The target is a DUF551 domain-containing protein from Stenotrophomonas, possibly just one domain of it. The site lies in the C-terminal half of the chain, where loops, strands and helices bring acidic and hydrophobic side chains together.

Target sequence: MSKESIEQRARELLAECARKIGQPEYAYHVGCGGDLDLEDQALIETLMVALTPQWQPIESAPKGQEVLVWRTDQGVFIAMIATPDMVMSESDIEECCLPEDFEEWYCEAWGWLEDDLRPTRWMPKPAEPEAV

The binder is a nanobody, numbered sequentially along its chain, and starts as: QVQLQESGGGLVQAGGSLRLSCAASGTTFGIFRMGWYRQAPGKERELVAGINKDGETGYADSVKSRFTISRDNAKNTVYLQMNSLKPEDTAVYYCAAKPKHIPGLTYWGQGTQVTVSS

Structure prediction before any mutation:
Amino acid sequence: MSKESIEQRARELLAECARKIGQPEYAYHVGCGGDLDLEDQALIETLMVALTPQWQPIESAPKGQEVLVWRTDQGVFIAMIATPDMVMSESDIEECCLPEDFEEWYCEAWGWLEDDLRPTRWMPKPAEPEAV
Amino acid sequence: QVQLQESGGGLVQAGGSLRLSCAASGTTFGIFRMGWYRQAPGKERELVAGINKDGETGYADSVKSRFTISRDNAKNTVYLQMNSLKPEDTAVYYCAAKPKHIPGLTYWGQGTQVTVSS
Repeated sequence: MSKESIEQRARELLAECARKIGQPEYAYHVGCGGDLDLEDQALIETLMVALTPQWQPIESAPKGQEVLVWRTDQGVFIAMIATPDMVMSESDIEECCLPEDFEEWYCEAWGWLEDDLRPTRWMPKPAEPEAV
Repeated sequence: QVQLQESGGGLVQAGGSLRLSCAASGTTFGIFRMGWYRQAPGKERELVAGINKDGETGYADSVKSRFTISRDNAKNTVYLQMNSLKPEDTAVYYCAAKPKHIPGLTYWGQGTQVTVSS
């Protein structure tokens, strides 16, 4: 996500706040990229930090849970570090003769992601929307 | 057992185009993720493009927007359309097939040479 895209999202949040307190002219000014005073510039910069995705090195990823991952050729997708019994049938496990402690990145769309297919960054999945 | 046969390599001037083909035989093509790799002299083999059974694709940054991978499951064939070729694209190109569900297993073609002259 570009810095400009993140800034526009931060401006949209500030504009929404301005509308809620009865300042629709200021909301329009902010949302259209108008100049900000020192205090509002600091608010925008703070919002931009909060909106910036927090990608982490792949070595710190948790096991056994789906996370967002990134690889430069594929972009962003969902994967998890899995063991064979989590994603393979018993017969396939018996046929493969895998090491007892085998684990590797797994993605439903692409399967096992070993070697050069491994993702290089991760971040937690966003919470699902609440019902109601 | 899967057998892969590449074709379409050759010599081309910079800025030109080539289309590589990889025909698969032996088993059901539609359950494999397919890929093109390349290896330049003295360098490690690198992934160029991949396509899964559902047609989703991925590309290395160095070839993004210039190369297009596609597959024709009825013909058991995967293609790599290479446009705007650069001397840096000179390499042996390998077709690869990986079953989704079996880790560590990759079927490789024998490779086809692509040479881009300046």

Every structure and binding outcome here is computed, with nothing measured. The starting design has no reliably predicted binding mode.

The first step, G58T in CDR2 with K98M in CDR3, is predicted to be deleterious. It adds a branched side chain and removes a positive charge, but neither design settles on the target, so contacts cannot explain the result.

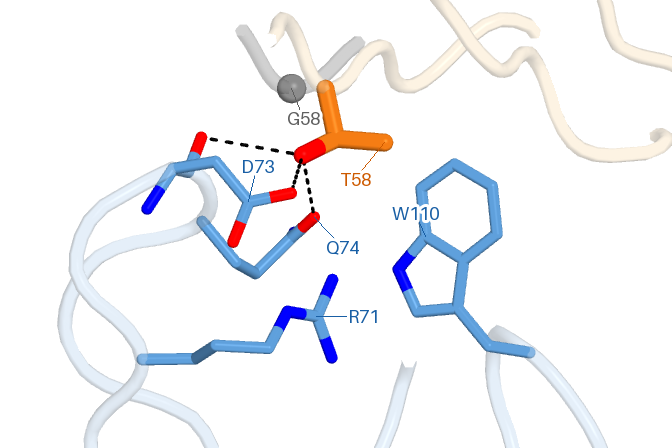
Binder G58T near target R71, D73, Q74 and W110, with the old side chain gray, the new one orange and target residues blue. Throughout, dashed lines are the polar contacts of just the one model drawn; the text counts only contacts that most of the models share.

With N52T and E56D in CDR2, predicted binding is reduced. Both replacements shorten a polar side chain, and the placement remains too uncertain to show why that matters. The starting design stays.

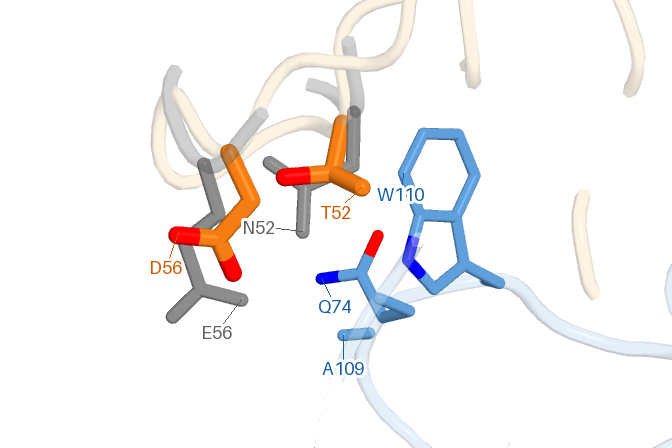
Binder N52T and E56D near target Q74, A109 and W110.

G50Y in CDR2 with H101K in CDR3 is expected to help, and becomes the best design so far. A defined complex now appears. Binder Y50 hydrogen bonds to target D73 and Q74 and rests against Q74, W110 and L117, a mixed patch suited to a ring with a hydroxyl tip. Binder K101 bonds through its backbone to target W112. Tyrosine offers the more obvious explanation, though the two arrive together.

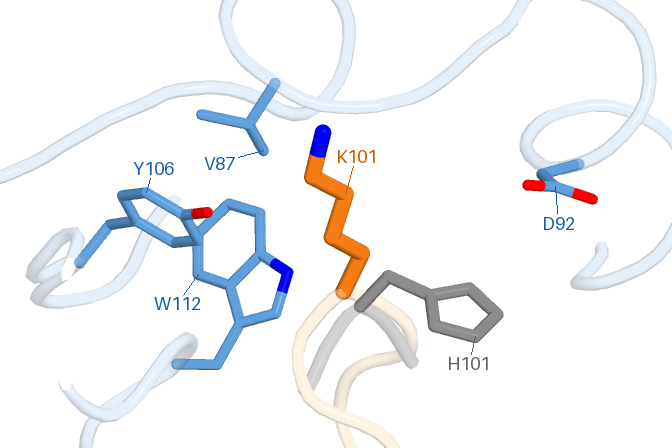
Binder H101K near target V87, D92, Y106 and W112.

Predicted affinity increases with K98R and G104R in CDR3, and both are kept. Binder R104 retains glycine's backbone hydrogen bond to target E114 and adds side-chain contact with target P99 and F102. Binder R98, however, only grazes E114, where lysine formed a salt bridge. Elsewhere, binder L47 reaches target D116 and binder K101 reaches target V87, while binder K100 leaves target G111. The added packing may outweigh the lost ion pair.

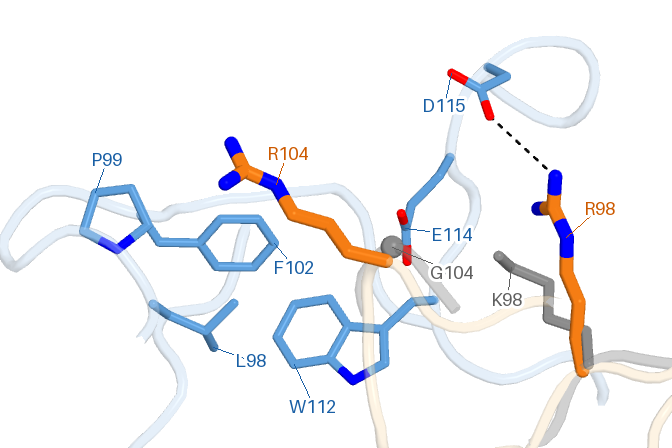
Binder G104R and K98R near target L98, P99, F102, W112 and E114.

Restoring two starting residues, Y50G and K101H, is inferior by the score. Binder G50 loses tyrosine's hydrogen bonds and hardly reaches target W110. Binder H101 keeps the backbone bond to target W112 and gains hydrogen bonds to target Y106 and the V87 backbone. Since histidine makes useful-looking contacts, the missing tyrosine is the likelier cause.

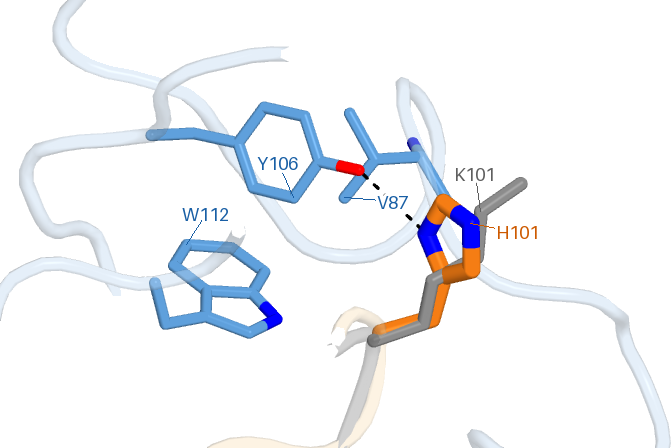
Binder K101H near target V87, Y106 and W112.

The next step, Y50Q with K101A, is expected to hurt. Glutamine could hydrogen bond, but here it only lies against target W110. Alanine keeps the backbone bond to target W112 and gives up V87. Binder Y59 gains a backbone bond to target D73, while binder R33, L47 and E56 lose packing, suggesting a looser fit.

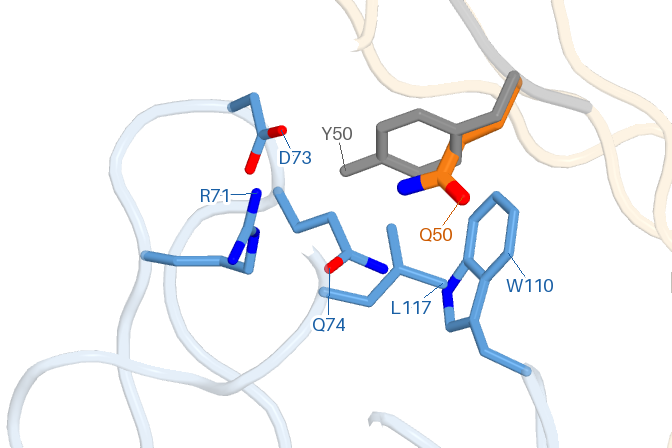
Binder Y50Q near target R71, D73, Q74, W110 and L117.

Y50R with P103S in CDR3 is predicted to be strongly deleterious. Binder R50 still reaches target Q74, W110 and L117, but loses the D73 bond and brings its positive charge close to target R71. Binder P103 sat against target M88, L98, F102 and W112, whereas the small, polar serine only brushes C96 and W112. New contacts from binder F32 to target A109, W110 and G111 do not compensate. Repulsion and lost hydrophobic contact may both contribute.

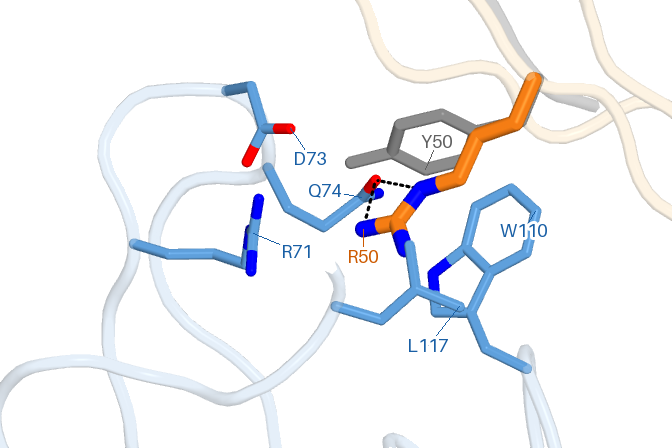
Binder Y50R near target R71, D73, Q74, W110 and L117.

Predicted affinity decreases sharply with I102R and P103L, and the complex is no longer well defined. Binder I102 lay against target D92 and C96, next to the proline's hydrophobic patch. Leucine is also hydrophobic but lacks the ring that restrains the backbone, so loop shape may matter, as may the longer, charged arginine.

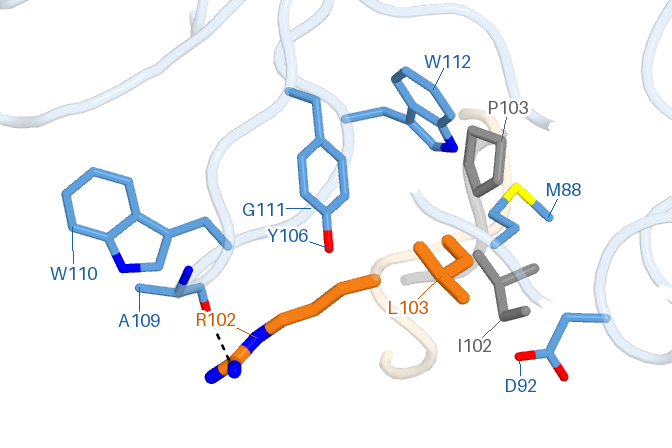
Binder P103L and I102R near target M88, D92, Y106, W110 and W112.

R33I in CDR1 with N52K is expected to hurt badly, leaving no dependable placement. Binder R33 hydrogen bonded to the backbone of target W110 and W112, and binder N52 to that of A109, with both resting on W110. Isoleucine's side chain cannot donate such bonds, and lysine may be too long for asparagine's place.

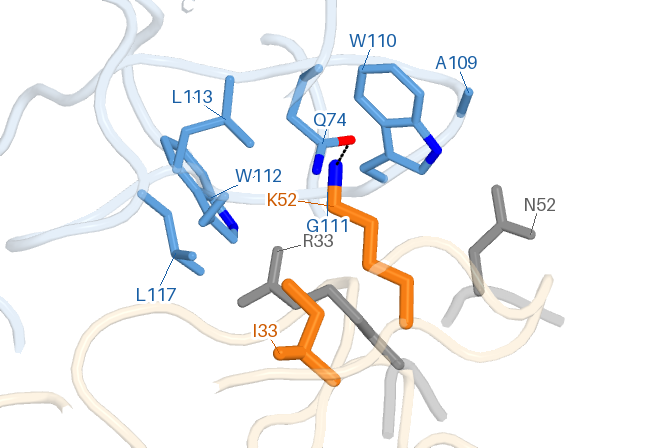
Binder R33I and N52K near target A109, W110, W112 and L117.

With Y50L and R104N, predicted binding is reduced. Binder L50 keeps hydrophobic contact with target W110 and L117 but cannot bond to D73 or Q74. Binder N104 holds the backbone bond to target E114 but loses target P99 and F102. Each replacement does only part of its predecessor's job, and the best design so far stands.

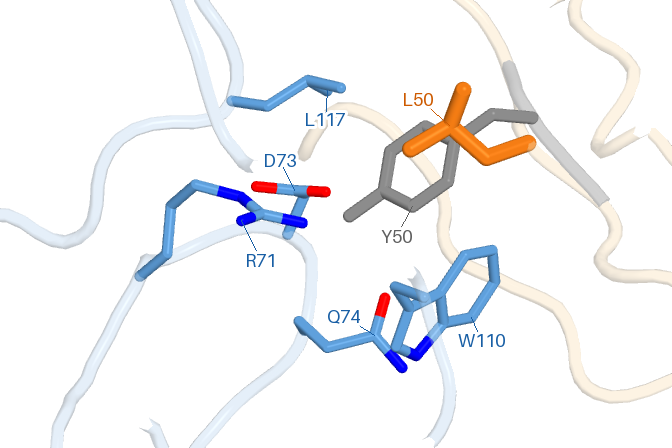
Binder Y50L near target R71, D73, Q74, W110 and L117.

E56G with R104S is far inferior by the score, and the binding mode becomes uncertain. The pair removes the side chains that lay against target W110 and against target P99 and F102. An earlier design docked with glycine at binder position 104, so a small residue there is unlikely to be the whole explanation.

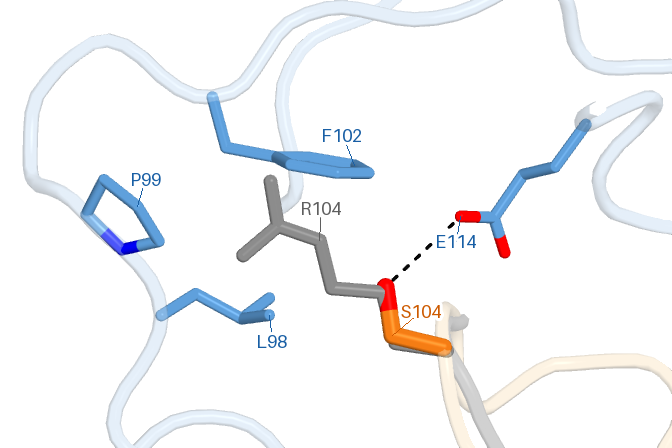
Binder R104S near target L98, P99, F102 and E114.

For N52L with R104H, predicted affinity decreases steeply, again without a settled complex. Leucine cannot make the side-chain bond that binder N52 offered the target A109 backbone, and histidine has less reach than arginine. Either could be responsible.

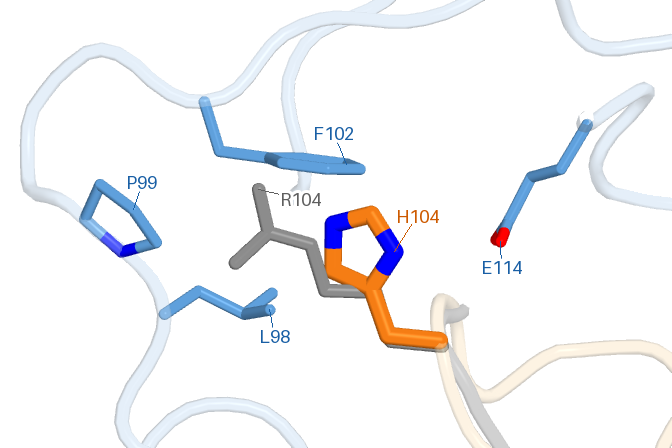
Binder R104H near target L98, P99, F102 and E114.

R33Y with R98N is predicted to be highly deleterious, and the nanobody loses its defined position. Two positive charges are removed opposite an acidic surface. Binder R98 had only marginal contact with target E114, so the loss of binder R33's bonds to the target backbone looks the more probable cause.

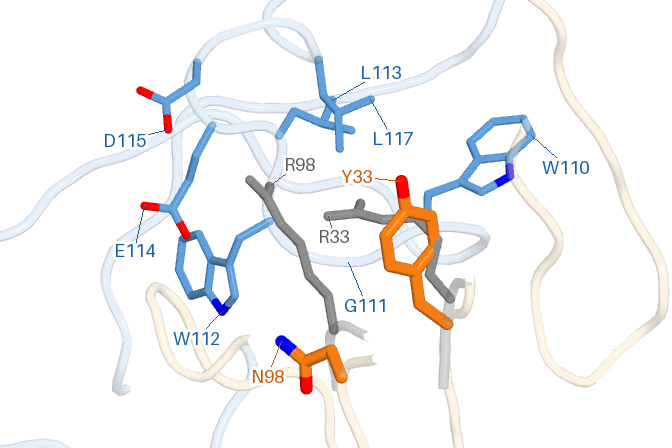
Binder R33Y and R98N near target W110, W112, E114 and L117.

With F32N in CDR1 and E56I in CDR2, predicted binding is greatly improved, giving a new best design so far. Binder F32 had no steady contact, whereas N32 hydrogen bonds to the target A109 backbone. Binder I56 rests on target W110 as glutamate did, but a hydrophobic side chain plausibly suits the indole better and removes a negative charge facing an acidic target. Binder T57 gains a backbone bond to target Q74, and binder R98 forms a salt bridge with target E114, while binder L47 leaves target D116. The two replacements' shares cannot be separated.

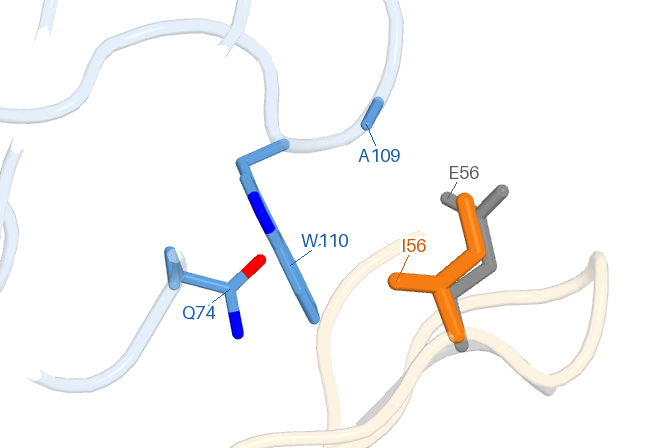
Binder E56I near target Q74, A109 and W110.

N32F with P103I is expected to hurt severely, and no reliable complex remains. It removes the new bond to target A109 and the proline set against target M88, L98, F102 and W112. Earlier designs docked with binder F32, which casts suspicion on the proline replacement, although it is not tested alone.

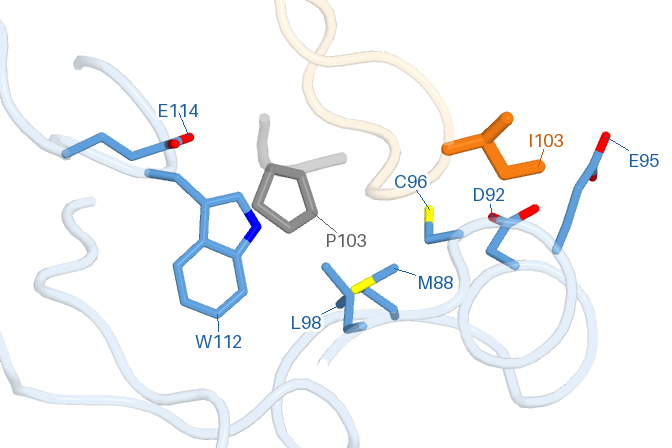
Binder P103I, laid onto the earlier design's pose, near target M88, C96, L98 and W112.

R98K with R104Y is inferior by the score and is not kept. Binder K98 preserves the salt bridge with target E114. Binder Y104 keeps the backbone bond to E114 and the contact with target F102, and adds packing against target L98 and E114. These contacts do not explain the decline, though the lost positive charge could play a part.

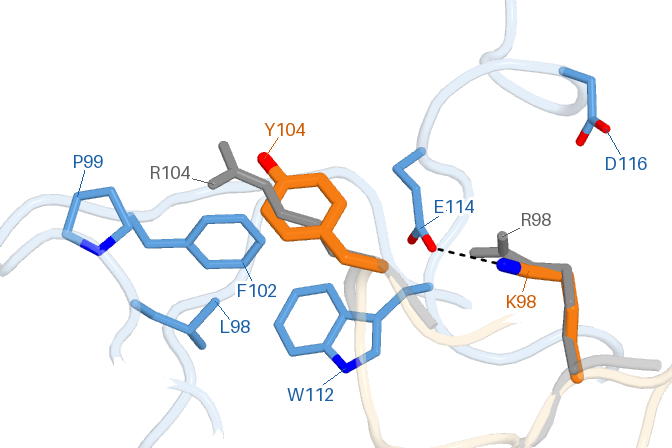
Binder R104Y and R98K near target L98, F102, E114 and D116.

The best design overall carries F32N, G50Y, E56I, K98R, H101K and G104R. It is far superior to the start by the score, and its interface is predicted with confidence: QVQLQESGGGLVQAGGSLRLSCAASGTTFGINRMGWYRQAPGKERELVAYINKDGITGYADSVKSRFTISRDNAKNTVYLQMNSLKPEDTAVYYCAARPKKIPRLTYWGQGTQVTVSS

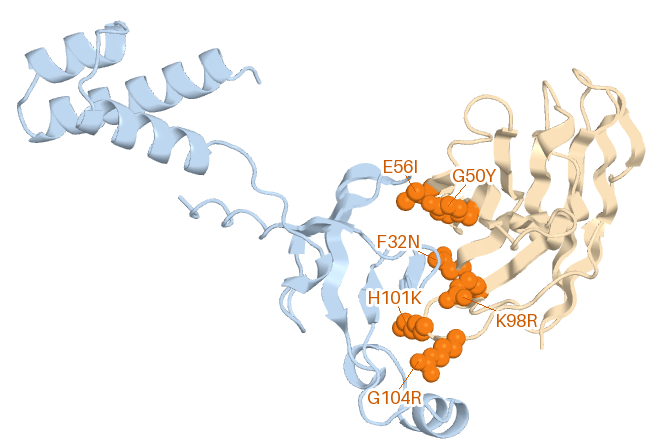
The final complex, with the target pale blue, the binder pale orange and side chains that differ from the start as orange spheres.

The predictions favor a binder that surrounds target W110 while bonding to the polar groups beside it. That means tyrosine at binder position 50, which also reaches target D73 and Q74, a hydrophobic residue such as isoleucine at 56, and asparagines at 32 and 52 for the target A109 backbone. In CDR3, they favor binder P103 against target M88, L98, F102 and W112, flanked by binder I102 and R104, with backbone bonds from binder K100 and K101 to target W112.

They also favor positive side chains opposite the target's acids. In the final model, binder R33 pairs with target D116, binder R98 with target E114 and binder K100 with target E108, while binder framework residue Y37 also bonds to D116.

The changes they disfavor are a positive charge near target R71, a residue at binder position 50 that supplies only packing or only polarity, and the loss of binder R33, N52, P103 or R104. Every replacement is tested in a pair, so these preferences for individual positions remain inferences.